# A nanobody against a bacterial sorting domain, mutation by mutation

A phenylalanine lies on a beta strand of the target, beside a loop bearing an isoleucine and a leucine. This greasy patch belongs to a secretion system C-terminal sorting domain-containing protein from Ignavibacteriales. Every structure and binding effect described here is a computed estimate, and none has been measured.

Target sequence: MYAVLDQENAITEIHEDNNKGYNILGVSPVLGLEDAANILPEDYALYQSYPNPFNPSTTIKYSIPNSDIVNIKVFDILGREVAVLLNEYKPAGTYNIEFNASRFASGVYFYQLHSGNFVETKKMVLLK

Starting nanobody: EVQLVESGGGLVQAGGSLRLSCVASGITFSDLPNAWYRQPPGNERDWVATIYDSEPKDADSVKGRFTVSRDNAKNTLYLQMNSLEPEDTATYYCWDLLRSIWGQGTLVTVSS

In silico complex, binder last:
Amino acid sequence: MYAVLDQENAITEIHEDNNKGYNILGVSPVLGLEDAANILPEDYALYQSYPNPFNPSTTIKYSIPNSDIVNIKVFDILGREVAVLLNEYKPAGTYNIEFNASRFASGVYFYQLHSGNFVETKKMVLLK
Amino acid sequence: EVQLVESGGGLVQAGGSLRLSCVASGITFSDLPNAWYRQPPGNERDWVATIYDSEPKDADSVKGRFTVSRDNAKNTLYLQMNSLEPEDTATYYCWDLLRSIWGQGTLVTVSS
């Protein structure tokens, strides 16, 4: 009987290991870890678009914790809607969407996520 | 709970002045755009004026006659309308971009 019952290192000595095919305690491959990864977001989020400033394309990242209709719109500095990037059902998750502003004039724009009761608005700068 | 409430509309003679107010509740006005729109009878809603980053801008149709301003301490957006003309007759709406909401509107009627 070994003090390896404390296990911290014994498992990693399987390190020898990386032979990865065996271990002294029957520690399973970490398939469960890989499969058990929880990638579902816990909260709504609208992230700063990148790149910013941009020319002519930028990527908008967002998260929704509940499957629902997701609406993403772009507005100009006068508060006028100038584009709808998304208006469709999405499963809960984290997503990226590209905004290509090649037909827009340089300036400040705002993008807005609306899903369920969540509304958030952020700024982006087009520099052609 | 979040809402915008316009007031100050009414009947006014051509050449007169009115000041419209829009009080926000449930939110505080931010540095994002706030705007006034108007819908003349039988027509579509048209942009009138916007304030963004403390900088006002107005539509050509009202250029120099209308001034938008925002008082953050009172959580209120204003539209000062001078030299009113019968063509300014419309329902005036307050708009907040941050929450994507409209007010209920206030009617302005300009008589000749």
């Amino acid at each position: 009987m070994y003090a390896v019952l404390d296990q911290e290192n014994a498992i990693t000595e399987i390190h020898e290991d990386n032979n990865k095919g065996y271990n002294i305690l029957g520690v399973s491959p970490v398939l469960g870890l890989e499969d058990a990864a929880n990638i579902l977001p816990e909260d709504y989020a609208l992230y700063q678009s990148y790149p910013n400033p941009f020319n002519p394309s930028t990527t908008i990242k967002y998260s929704i914790p509940n499957s629902d209709i997701v609406n993403i719109k772009v507005f100009d500095i006068l508060g006028r809607e100038v584009a709808v990037l998304l208006n469709e059902y999405k499963p809960a998750g984290t997503y990226n969407i590209e905004f290509n502003a090649s037909r827009f004039a340089s300036g400040v724009y705002f993008y807005q996520l609306h899903s369920g009761n969540f509304v958030e608005t952020k700024k982006m700068v087009l520099l052609k | 709970e979040v809402q915008l409430v316009e007031s100050g509309g009414g009947l006014v003679q051509a050449g007169g002045s009115l000041r419209l107010s829009c009080v926000a509740s449930g939110i505080t006005f931010s540095d994002l755009p706030n705007a006034w729109y108007r819908q003349p009878p039988g027509n579509e809603r048209d942009w009138v004026a916007t304030i963004y980053d403390s900088e006002p801008k107005d539509a050509d149709s009202v250029k120099g006659r209308f001034t938008v301003s925002r008082d953050n301490a009172k959580n209120t957006l204003y539209l000062q309308m001078n030299s009113l003309e019968p063509e300014d007759t419309a329902t005036y709406y307050c708009w907040d971009l941050l929450r994507s909401i409209w007010g209920q509107g206030t009617l302005v009627t300009v008589s000749s």

Numbering runs sequentially along each chain, without an antibody scheme. The site comprises target strand residues F75, V108, F110, Q112, H114, V119, T121 and K123, plus the loop from D76 to R80. Each variant mutates the nanobody and is compared with the baseline, the best design so far.

## 1. L97Q

In CDR3, L97 rests against target F75 and F110 and hydrogen-bonds through its backbone to Q112. Glutamine here is predicted to weaken binding greatly. No reliable pose emerges, but a polar amide is probably a poor substitute for leucine against these aromatic rings.

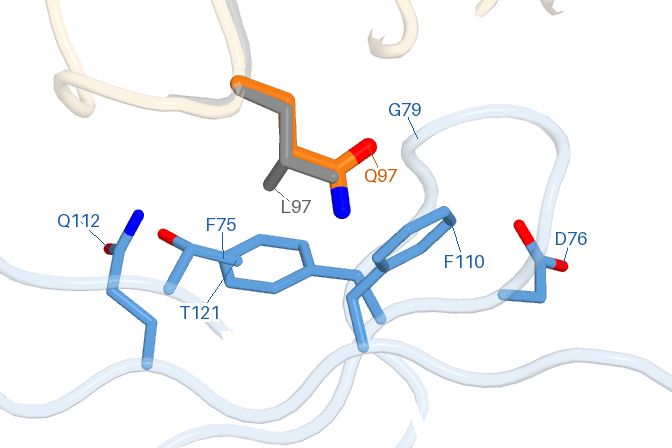
L97Q near target F75, F110 and Q112, with the old side chain gray, the new one orange and target residues blue. In every panel, a dashed line is a polar contact in that particular model; the text follows the consensus of the predictions, so the two can differ.

## 2. L98I

Neighboring L98 makes a backbone hydrogen bond to target T121. The mutation is expected to reduce affinity sharply. Isoleucine keeps the bond and adds side-chain contact with T121, while binder L32 loses touch with that residue. Branching close to the backbone may strain CDR3, though the contacts leave the cause unclear.

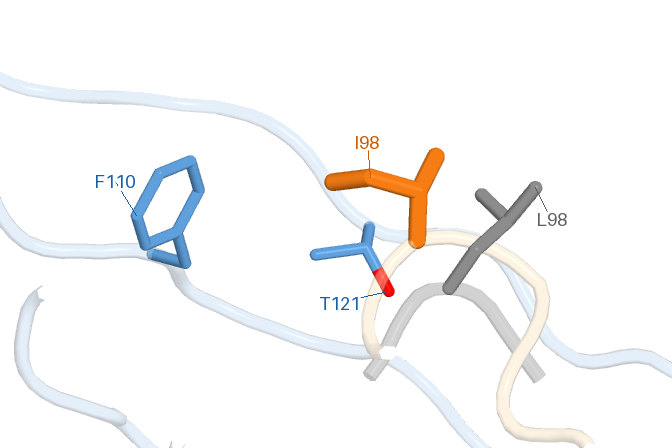
L98I with target F110 and T121.

## 3. T28I

T28, in CDR1, has no lasting contact with the target. Predicted binding is essentially unchanged with isoleucine, which also makes none. The starting design remains the baseline.

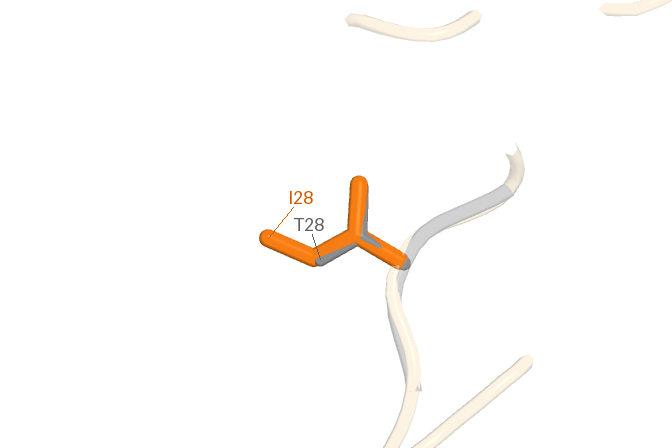
T28I, with no target residue near enough to draw.

## 4. S100L

CDR3 residue S100 hydrogen-bonds to target Q112. Leucine is predicted to weaken binding substantially. It lies against Q112 and V119, but the serine's bond is gone, as is the backbone bond from binder L98 to target T121. The extra bulk probably pushes CDR3 out of position.

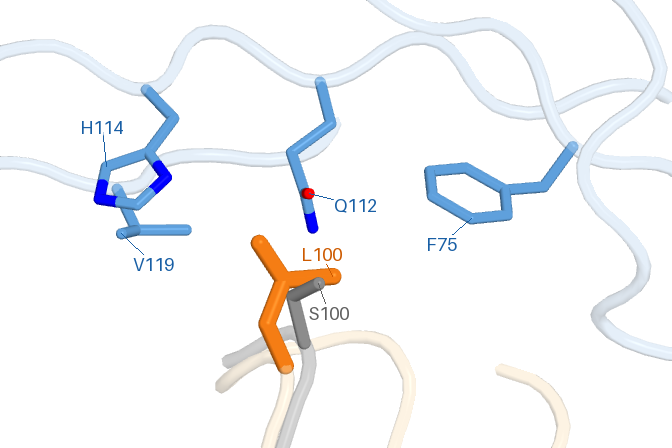
S100L with target Q112, H114 and V119.

## 5. Y52M

Y52, in CDR2, spans target I77, V108 and F110. A large reduction in affinity is expected with methionine. It retains only F110, and a new bond from binder Y37 to the target's L78 backbone does not compensate. A flexible chain seems unable to cover this surface as a broad ring does.

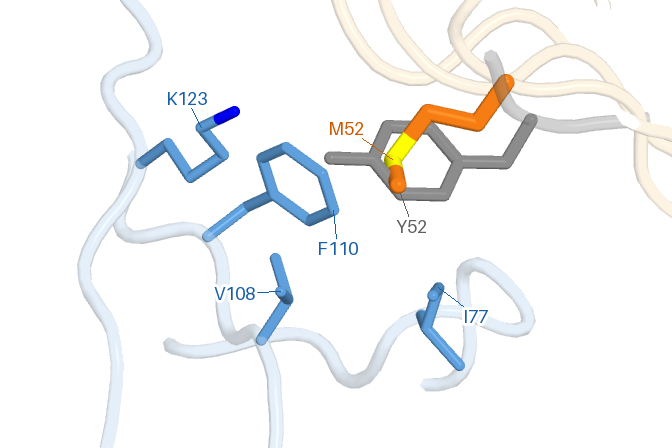
Y52M with target I77, V108 and F110.

## 6. P33I

P33, in CDR1, nestles against target I77 and F110. This mutation is predicted to weaken binding. Isoleucine keeps both contacts and reaches G79, while binder L32 loses T121. Proline's compact, rigid ring may matter more than added contact.

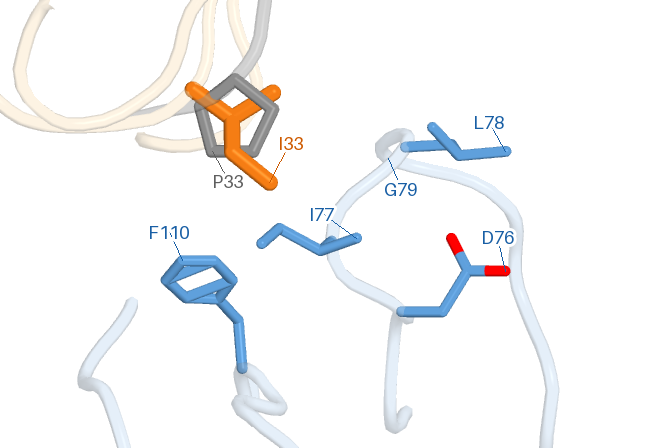
P33I with target I77, G79 and F110.

## 7. P33M

Methionine now replaces the same proline beside target I77 and F110. Affinity is expected to fall steeply. M33 trades those partners for L78 and G79, and target T121 gains a backbone bond from binder L97 but loses contact with L32. The long side chain apparently cannot fit where proline sits.

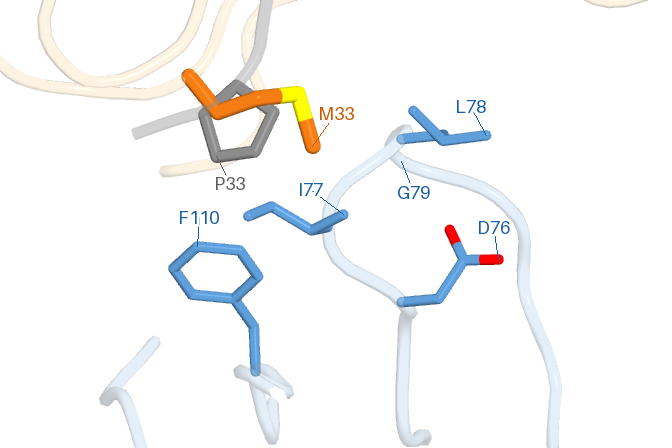
P33M with target I77, L78, G79 and F110.

## 8. K57R

CDR2 residue K57 leans on target I77 and L78. Arginine leaves predicted binding about level, so the baseline keeps lysine. The contacts are the same, presumably because either side chain offers a hydrocarbon stem to the loop.

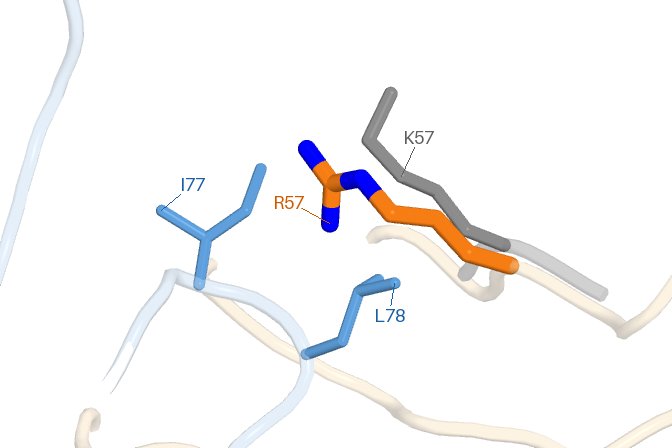
K57R with target I77 and L78.

## 9. R99H

R99, in CDR3, only grazes target Q112, N117 and V119. Histidine is predicted to strengthen binding, and this variant becomes the baseline. H99 merely brushes V119, and binder L32 loses T121, so the contacts do not explain the gain. That L32 contact also vanished in earlier variants, and its loss alone is therefore unlikely to account for their decline.

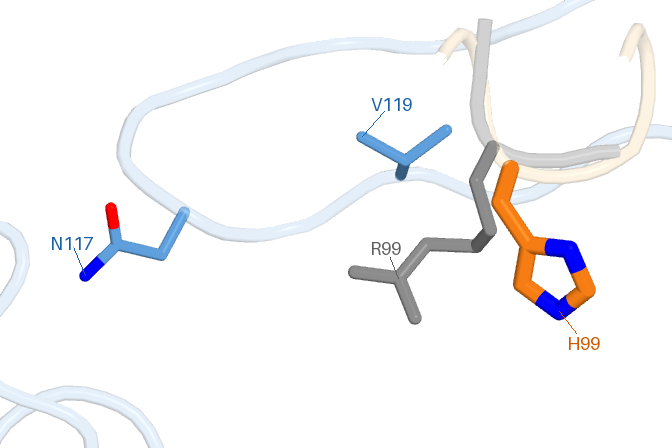
R99H with target N117 and V119.

## 10. L32F

In the new baseline, CDR1 residue L32 contacts only target F110. Phenylalanine is expected to enhance affinity and is carried forward alongside R99H. F32 keeps F110 and restores contact with T121. Its larger, flat ring probably covers the strand surface more fully.

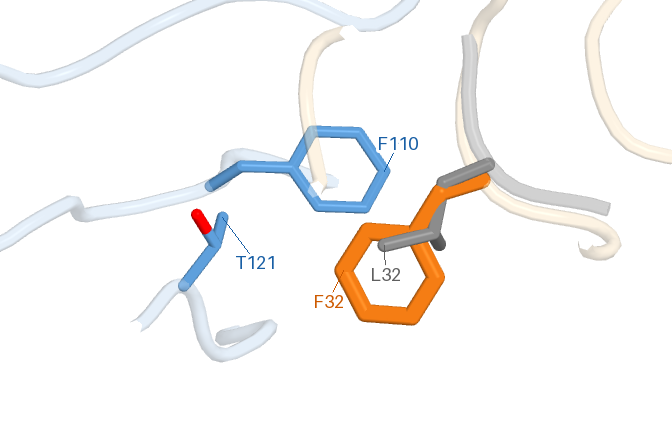
L32F with target F110 and T121.

## 11. P33H

P33 still sits against target I77 and F110. Histidine in its place is predicted to weaken binding severely, even though it hydrogen-bonds to the I77 backbone and touches L78, G79 and F110. Every replacement tried here is larger and frees the backbone from proline's constraint, and either change could be responsible.

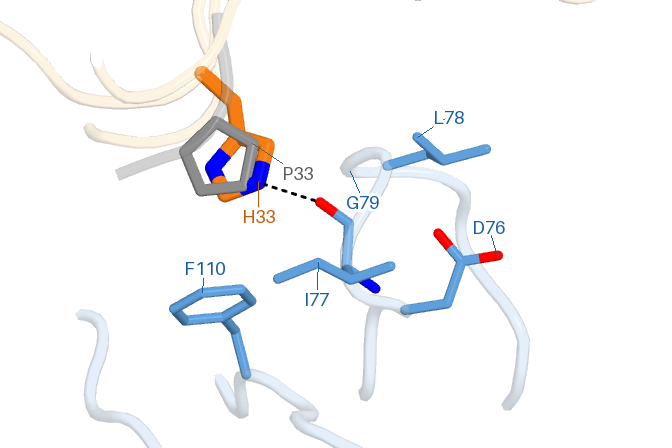
P33H with target I77, L78, G79 and F110.

## 12. Y52L

Y52 now contacts target I77 and F110. Leucine is expected to reduce affinity. It holds only I77, which binder P33 loses, while binder W95 gains a bond to the target's G79 backbone. Leucine and methionine each keep just one side of the patch, suggesting that tyrosine's value lies in bridging loop and strand.

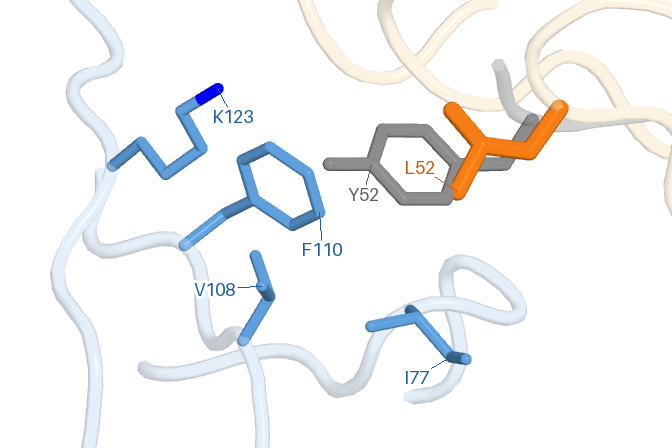
Y52L with target I77, V108 and F110.

## 13. K57R

In the current baseline, K57 touches only target L78. Arginine again makes no appreciable difference to predicted affinity and is not kept. It adds I77, but that contact seems to contribute little.

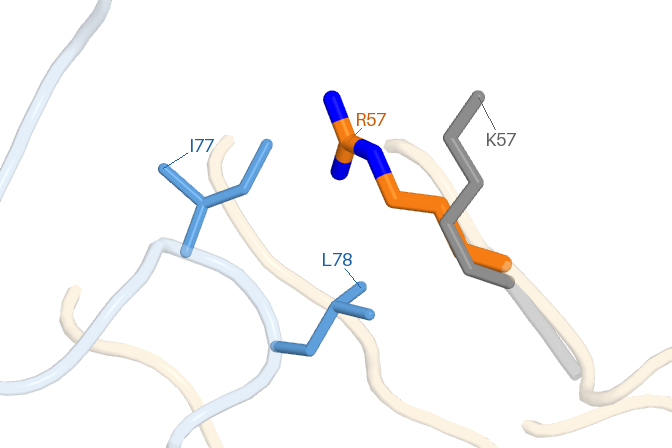
K57R with target I77 and L78.

## 14. S100G

S100 now hydrogen-bonds to target Q112 and H114. With glycine, binding is predicted to stay much the same, and serine is retained. G100 only skims the target, but binder W95 gains F75 and a bond to the G79 backbone, and binder L97 gains a backbone bond to T121. These may offset the lost bonds. Together with S100L, this suggests that small size matters more than the hydroxyl.

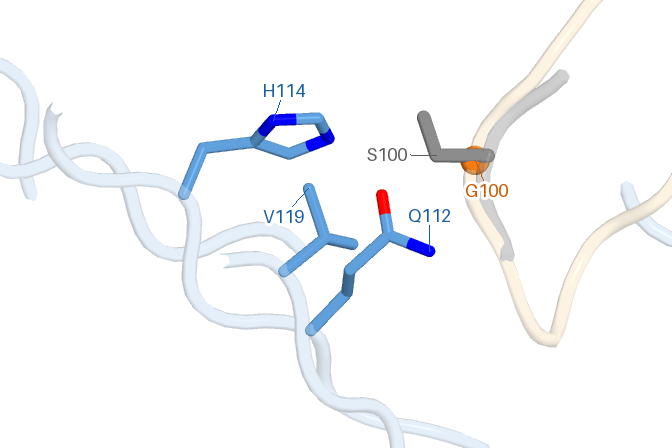
S100G with target Q112, H114 and V119.

## 15. W95Q

CDR3 residue W95 makes only glancing contact with target F75 and G79. Expected affinity holds steady with glutamine, and the baseline stands. Q95 hydrogen-bonds to the G79 backbone, perhaps making up for whatever little the tryptophan ring supplied.

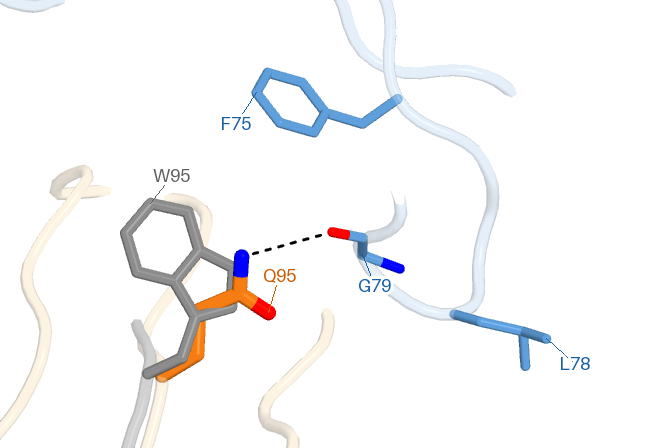
W95Q with target F75, L78 and G79.

## 16. A35F

A35, in CDR1, lies just within reach of target L78. Phenylalanine is predicted to weaken binding markedly. F35 presses on L78 and G79, and binder F32 and W95 gain contacts. However, binder P33 loses I77, W47 loses R80, and T50 loses its bond to the L78 backbone. The ring probably wedges the target loop out of its seat.

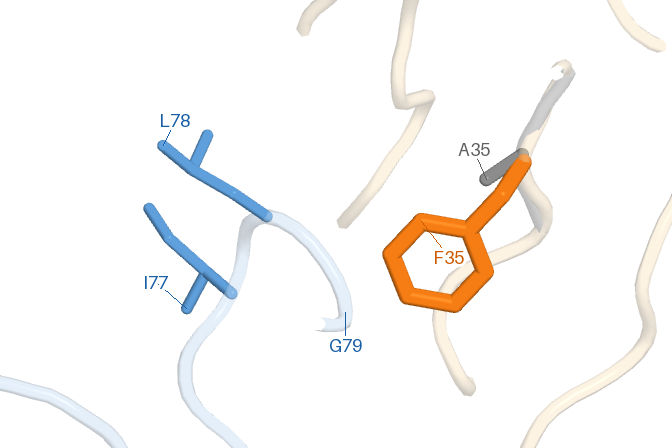
A35F with target I77, L78 and G79, the old binder superimposed on the new pose.

## What this target wants

The best design is L32F/R99H, which is predicted to bind far more strongly than the starting nanobody and has a confidently modelled interface.

Final nanobody: EVQLVESGGGLVQAGGSLRLSCVASGITFSDFPNAWYRQPPGNERDWVATIYDSEPKDADSVKGRFTVSRDNAKNTLYLQMNSLEPEDTATYYCWDLLHSIWGQGTLVTVSS

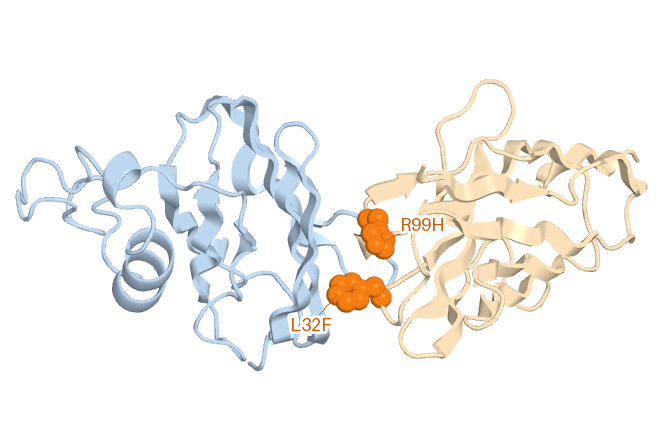
The final complex, with the target pale blue, the nanobody pale orange and the mutated side chains as orange spheres.

The predictions favor hydrophobic cover around target F110. On the binder, that means an aromatic ring at 32 reaching T121, proline at 33 and tyrosine at 52 bridging to I77, and leucine at 97 against F75. The backbones of binder L97 and L98 bond to target Q112 and T121. Leucine is preferred to isoleucine at 98, histidine to arginine at 99, and a small residue at 100.

The target loop is held by binder W47, T50 and K57 around L78, with T50 and Y37 bonding to its backbone, although Y37, W47 and T50 were never varied. Binder positions 28, 57 and 95 tolerate the substitutions tried.

The predictions disfavor a polar side chain at 97, loss of the ring at 52, and added bulk at 33, 35 or 100. On this surface, a new contact seems to help only when it leaves the existing fit intact.